Editing a minibinder against a Pseudomonas agarici DUF3304 protein

The starting design was a 74-residue minibinder that laid two helices against the helical N-terminal segment of its target, a DUF3304 domain-containing protein from Pseudomonas agarici. The structures described here, and every gain, loss or neutral effect, were computational estimates rather than measurements.

Target sequence, possibly one domain of the protein: MTALKNRVYRLLQAISAVLLIATLAGCNGEEPDKGPASASISGYNHTEEYIHRFFVDESWGGNVRAYEGGGKFVCCINYPRQWRPDLTATVRWSTSASWNKPYTGTTWHEQVVPIEYYDKLGTRLNVHFLPDNKVRLLIWNGSAGSKGYRGPDAPVEPADWPKTLYLEDLK

Starting binder: HKSPRQIMDEILVIMFKTLIKMTKEDRRDLRKRLAKVIHTDPKEAREVRSMIRTLEIALRMLQTQLAITQKRMQ

Co-folded model of the target and the binder:
Amino acid sequence: MTALKNRVYRLLQAISAVLLIATLAGCNGEEPDKGPASASISGYNHTEEYIHRFFVDESWGGNVRAYEGGGKFVCCINYPRQWRPDLTATVRWSTSASWNKPYTGTTWHEQVVPIEYYDKLGTRLNVHFLPDNKVRLLIWNGSAGSKGYRGPDAPVEPADWPKTLYLEDLK
Amino acid sequence: HKSPRQIMDEILVIMFKTLIKMTKEDRRDLRKRLAKVIHTDPKEAREVRSMIRTLEIALRMLQTQLAITQKRMQ
């Protein structure tokens, strides 16, 4: 009799511990997805140069033609659920002449860039390549120019942008 | 690829199923003991009934948590 009673009490203790663990996982104020948030990378090129490849930290972002962006998404980069003032990422990118310009070779750039303030999680990391090798990083749920977006609008092609292939580069 | 939360849920499912099985086994053993003492030892019979009732509550809670955890994994 004592052995059965002790076995039942030990079982009840184990049940209580497991239920407490399950409750703490749900009631600790944290979501089931406690890990970092995830976003697709989308590049916006506000320059006349072709971006052949770019990276945000270790994540490949693809390529972006001059004055294009927002139409391609590359999965994925992790970012913190809570923004902090010292939050940065290292952006590396290669540039070369666009198809309508004389060949200039390929140049690599690297910059540590702050990830701008976000008060809500977003599904996209918008990477803006701006004149003078400036880069901005924004977490958002939409494209550049969508409601509430604090970054640059989508790139605008200059009116005088050449529309013909520069034949010297095809040799 | 499994996140830490997915791994936790898989572990919880195993733990809940194991505890449900053990709870049913102990309830069965308590019912056998009750049958033996129900007419000869009123104090023990009352105690065993209380333990059976406690295990039935625990069983319901475990089955509920198992169902919640399994739905979360879908």

On the binder's first helix, M15, F16, L19, M22 and L30 covered a hydrophobic stripe formed by target L4, V8, L11, I15 and V18, while D26 and D29 formed salt bridges with target R7. On the second helix, T54, L55, A58, M61, L62 and Q65 lay along target V8, L12, I15 and L19. Binder E44, V48 and M51 sat by target M1 and K5, and binder E47 paired with that lysine. Each step edited the binder's parent sequence, meaning the best design up to that point.

Step 1. After R5->L/L30->H, the binder was predicted to bind far more loosely. Binder R5 had only grazed target E31, whereas L30 had rested on target L4 and V8. The variant could not be placed on the target with confidence. A polar histidine on that hydrophobic patch was a plausible cause, but the edits were not separated. Neither was kept.

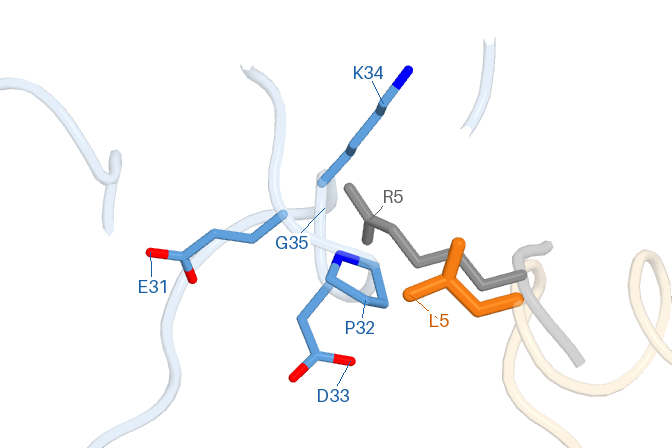
R5->L near target E31, P32 and D33, with the variant laid onto the earlier pose; in the close-ups, old side chains are gray, new ones orange and target residues blue. Only one of the repeated predictions is pictured each time, with dashes for its possible hydrogen bonds; the text counts only contacts that most of the models share.

Step 2. E47->D, placed in the parent sequence, left predicted binding about where it was. The glutamate had formed a salt bridge with target K5, and the shorter aspartate found no steady partner. That bridge therefore seemed to contribute little, as is common for ion pairs exposed to water. The parent sequence stayed.

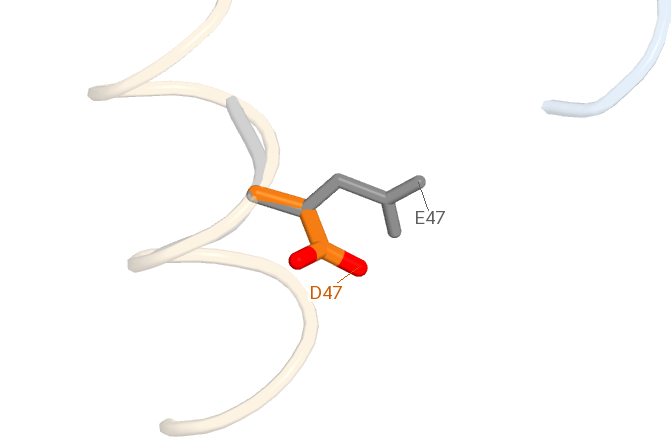
E47->D, with the old binder laid onto the new pose and no target residue close enough to be drawn.

Step 3. For the D26->S/E47->D variant, predicted binding was essentially unchanged. Binder D26 had paired with target R7 and leaned on target V8 and L11, and serine only brushed them. Binder D47 again lacked a partner, and D29 lost touch with target L4. A small polar residue thus appeared tolerable at position 26 even without a charge. The edits were not carried forward.

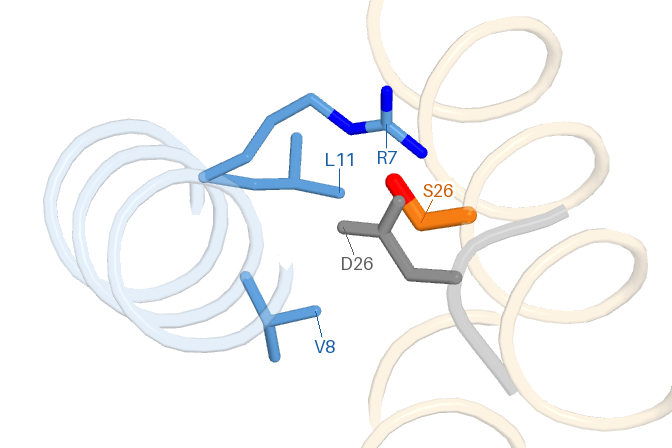
D26->S beside target R7, V8 and L11.

Step 4. The edit D29->E was computed to be neutral for binding. Glutamate still lay against target L4 but did not keep the aspartate's salt bridge to target R7, which suggested that this ion pair was also dispensable. The parent sequence kept D29.

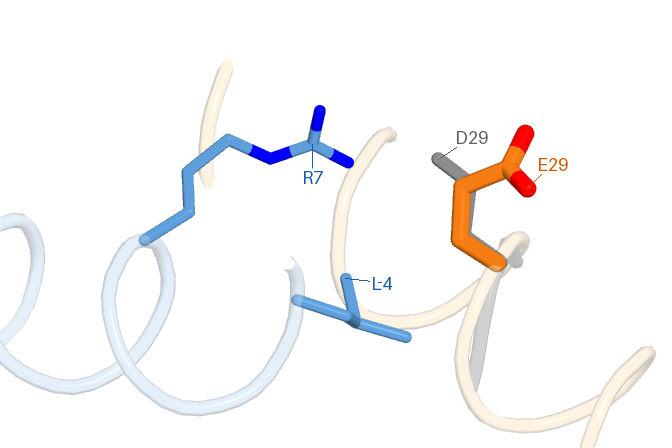
D29->E beside target L4 and R7, with the old binder laid onto the new pose.

Step 5. With L55->A, the modelled association with the target deteriorated. Binder L55 had filled the space against target V8 and L12, and the alanine variant had no reliable pose. A lone methyl group probably could not reach far enough to cover those hydrophobic side chains. Leucine was retained.

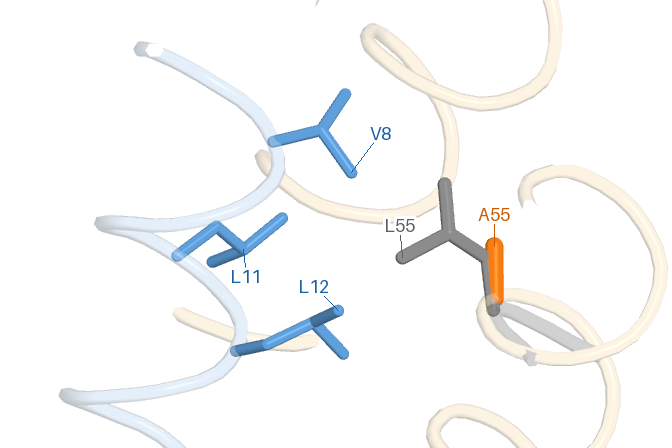
L55->A beside target V8, L11 and L12, with the variant laid onto the earlier pose.

Step 6. Given E47->D/I57->N, the binder was expected to bind the target better. Its pose shifted, and binder D47 now formed salt bridges with target R53 and R92 and touched target F55, while binder E44 took over the pairing with target K5. Binder I57 had made no steady contact, but N57 hydrogen-bonded to target S59, N78 and the backbone of C76. Binder M8 and L12 also reached target C27.

An asparagine amide can both donate and accept hydrogen bonds, which suited this polar surface beyond the target's helical segment. Since E47->D alone had been neutral, the gain probably required N57, although whether N57 would have sufficed alone was not tested. This variant became the parent sequence.

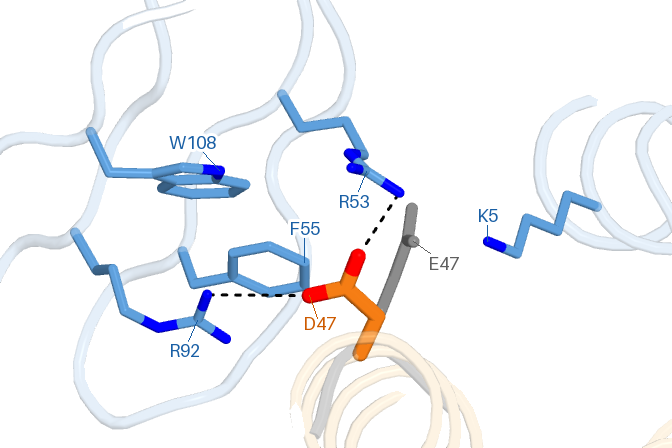
E47->D among target K5, R53, F55 and R92, with the old binder laid onto the new pose.

Step 7. After D26->L, predicted binding was far looser. Leucine touched the same target residues, R7, V8 and L11, without the salt bridge. Binder M8 and L12 left target C27, though other contacts appeared near the target's N-terminus. Serine had been tolerated here in the earlier parent sequence, so lost charge alone was an unlikely explanation. A bulkier nonpolar group beside the arginine may instead have displaced the binder's first helix. The edit was dropped.

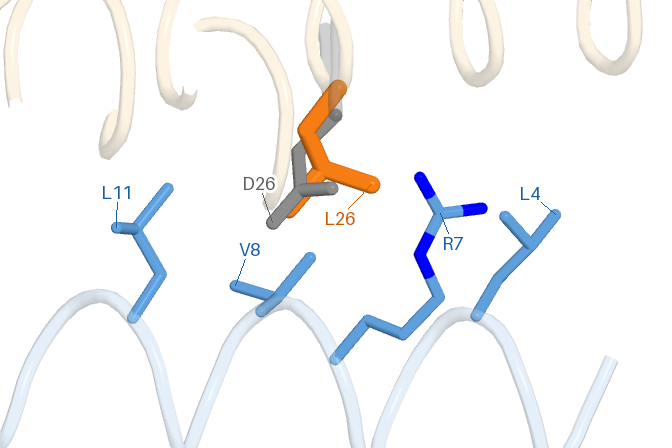
D26->L beside target L4, R7, V8 and L11.

Step 8. L55->F, introduced into the parent sequence, shifted predicted binding very unfavorably. The ring kept leucine's contacts with target V8 and L12 and added target L11, but binder D26 came away from target V8, and the bridges from binder R46 to target E110 and from binder D47 to target R92 were lost. Together with the alanine result, this suggested a site sized for leucine, where touching more residues did not mean fitting better. L55 stayed.

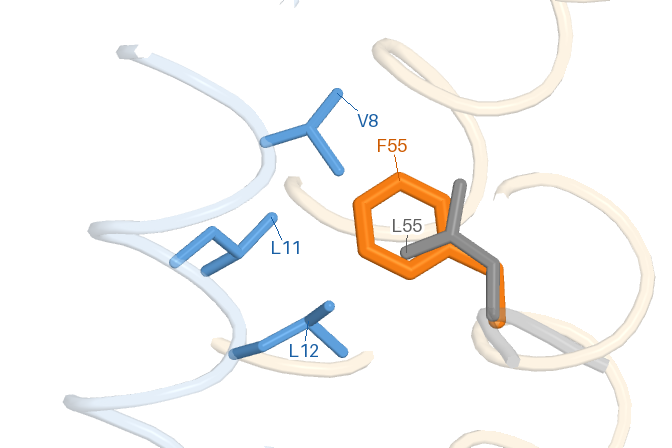
L55->F against target V8, L11 and L12.

Step 9. For the D29->I variant, computed binding remained much as before. Isoleucine kept the contact with target L4 and gave up the salt bridge to target R7, as glutamate had. Position 29 thus seemed to accept either acidic or hydrophobic side chains. The parent sequence was unchanged.

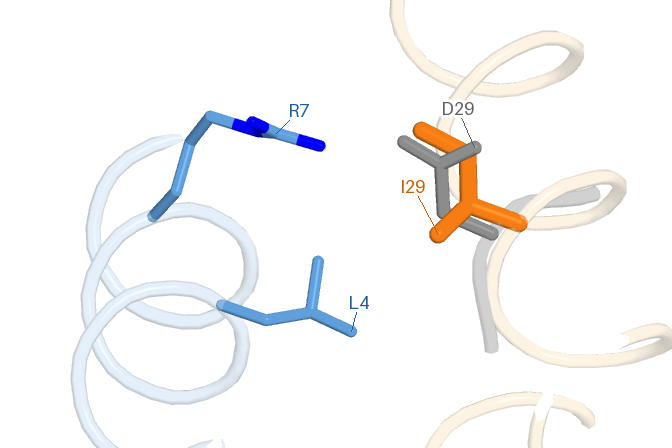
D29->I beside target L4 and R7.

Step 10. The pair D26->L/D47->E was predicted to be unfavorable for binding. Binder L26 again lay on target R7, V8 and L11 without an ion pair. Binder E47 bridged to target K5 and R53 and touched target M1, giving up the aspartate's contacts with target F55 and R92. D26->L alone had done even more damage, so it could account for the loss, and this step did not show that glutamate at 47 was harmful. Neither edit was kept.

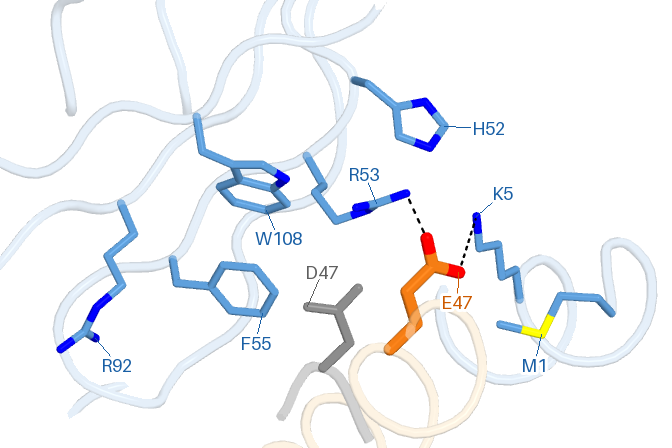
D47->E among target M1, K5, R53, F55 and R92.

Step 11. With R46->N, the predicted association weakened. Binder R46 had formed salt bridges with target E58 and E110, despite lying against the like-charged target R92. The short, neutral asparagine made no steady contact, and binder S50 lost a hydrogen bond to target E58. Binder R53 picked up a bridge to that glutamate, apparently without making up the difference. The acidic patch seemed to favor arginine's reach and charge, and R46 was retained.

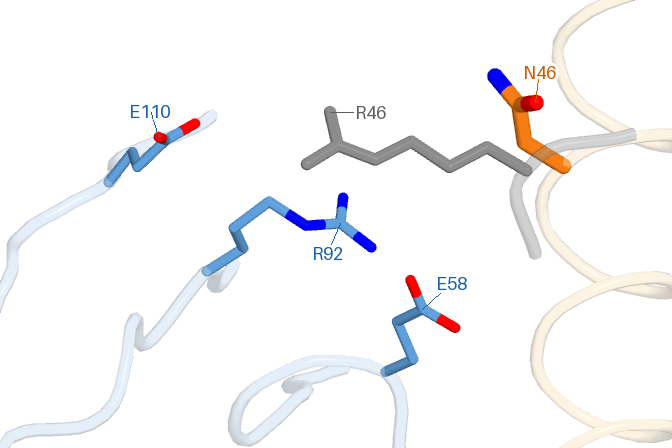
R46->N near target E58, R92 and E110.

Step 12. When given S50->N, the binder was expected to bind the target worse. Serine had nestled against target F55 and hydrogen-bonded to both the side chain and backbone of target E58. Asparagine kept these neighbors but lost the backbone bond, and binder N57 lost its bond to target N78. The small hydroxyl probably allowed a closer approach than the larger amide did. The edit was discarded.

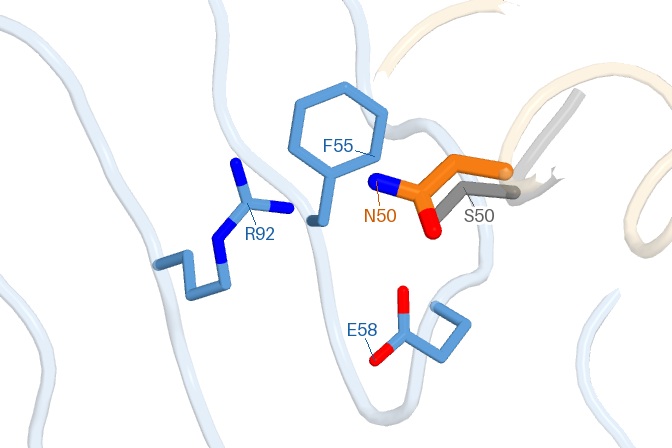
S50->N beside target F55, E58 and R92.

Step 13. After L55->N/R60->T, the binder was modelled to bind more loosely. Binder N55 only skimmed target L12, leaving behind leucine's contact with target V8. Binder R60 had hydrogen-bonded to target S38 and the backbone of P36, whereas the short threonine reached neither. Both hydrophobic cover and polar contacts were lost, so the cost could not be assigned to one edit. The parent sequence stood.

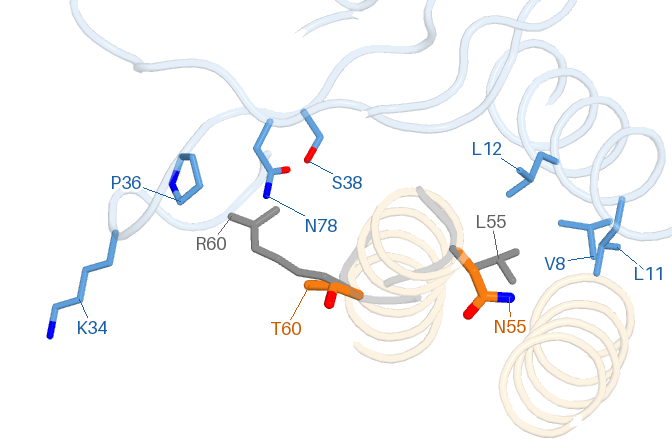
R60->T and L55->N, with target V8, L11, L12, P36 and S38.

Step 14. L19->M/L62->F, placed in the parent sequence, sharply reduced predicted binding. Binder L19 had rested on target I15 and V18, and binder L62 on target I15. No dependable pose emerged for the variant. Both replacements were hydrophobic, which pointed to a problem of shape around target I15, but this step could not say which edit was responsible. Both leucines stayed.

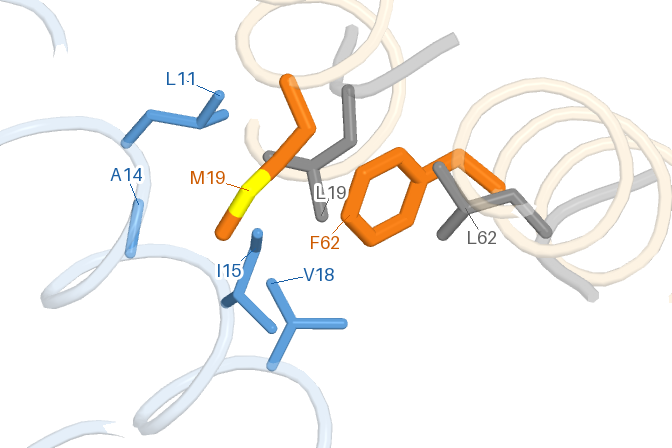
L19->M and L62->F around target L11, A14, I15 and V18.

Step 15. For the M51->I variant, predicted binding improved greatly. Methionine had lain against target K5 and W60, and isoleucine kept both while also meeting target V8. Binder M51 had touched V8 in several poorer variants, so that contact alone did not explain the gain. The compact, branched isoleucine may have filled the space between the target's helix and W60 more snugly, with less flexibility to lose on binding. The edit entered the parent sequence.

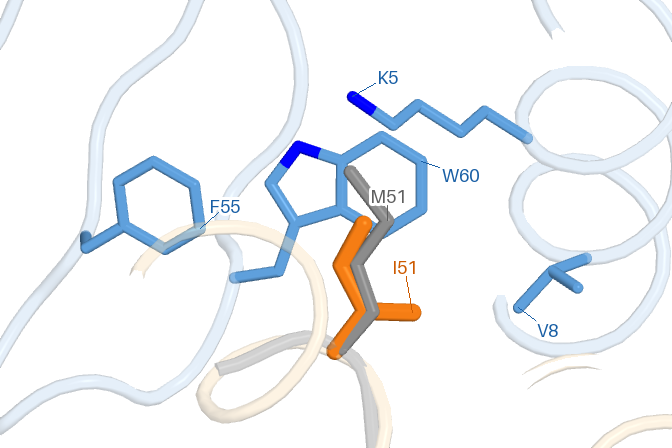
M51->I among target K5, V8, F55 and W60.

Step 16. The edit L62->F was computed to be strongly unfavorable for binding. Leucine had sat against target I15, and the phenylalanine variant had no trustworthy pose. The ring was probably too large for the site. This edit alone might therefore have accounted for step 14, leaving the effect of L19->M unknown. L62 was retained.

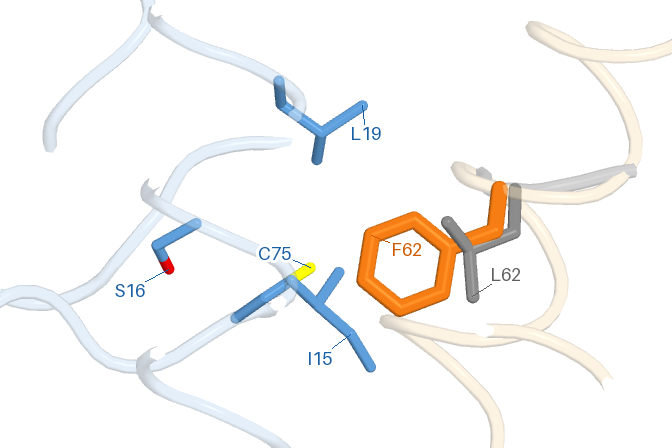
L62->F near target I15, S16, L19 and C75, with the variant laid onto the earlier pose.

Step 17. With T54->N, the modelled association improved. Threonine had touched target L12 and W60 and hydrogen-bonded to the W60 backbone. Asparagine preserved this, added a hydrogen bond to the backbone of target C75 and touched target S59. Binder A58 and M61 gained contacts with target I15 and S38, respectively, while some polar links to target R92 and E110 lapsed. The amide probably helped by joining two separate stretches of target backbone. The edit was kept.

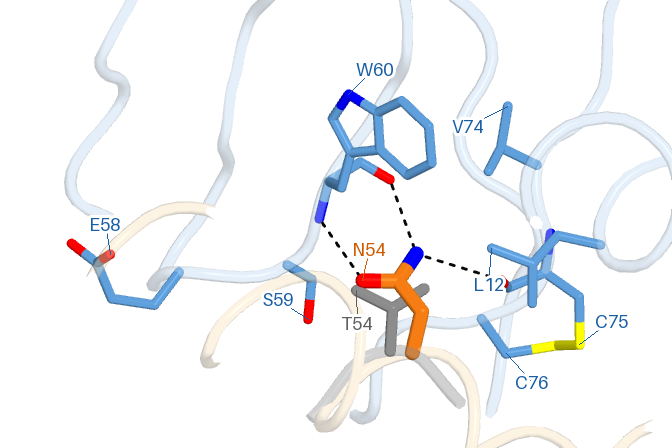
T54->N among target L12, S59, W60, C75 and C76.

The best design overall carried E47->D/M51->I/T54->N/I57->N, all on the second helix. It was predicted to bind far better than the starting design, with a confidently modelled interface.

Final binder: HKSPRQIMDEILVIMFKTLIKMTKEDRRDLRKRLAKVIHTDPKEARDVRSIIRNLENALRMLQTQLAITQKRMQ

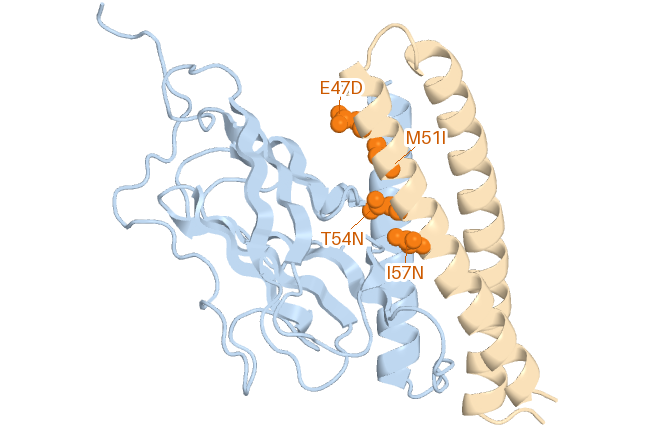
The whole final complex, with the target pale blue, the binder pale orange and the side chains that differ from the start shown as orange spheres.

For this target, the predictions favored a binder that covered the hydrophobic helical stripe with closely fitted aliphatic side chains. Binder position 51 did best with isoleucine against target V8 and W60, and positions 55 and 62 with leucine against target V8, L12 and I15. Binder L19 and L30 also lay on this stripe, but were only edited alongside other positions.

On the neighboring strands and loops, the predictions favored polar residues of the appropriate length: binder N54 and N57 for the backbone of target W60, C75 and C76, a small S50 beside target E58, and a long, positive R46 for that same glutamate. Binder D47 and R60 made polar contacts too, though their individual benefit was not established. Position 29 was permissive, and position 26 accepted aspartate or serine. The changes to avoid, by these predictions, were phenylalanine at 55 or 62, alanine at 55, leucine at 26, and asparagine at 46 or 50.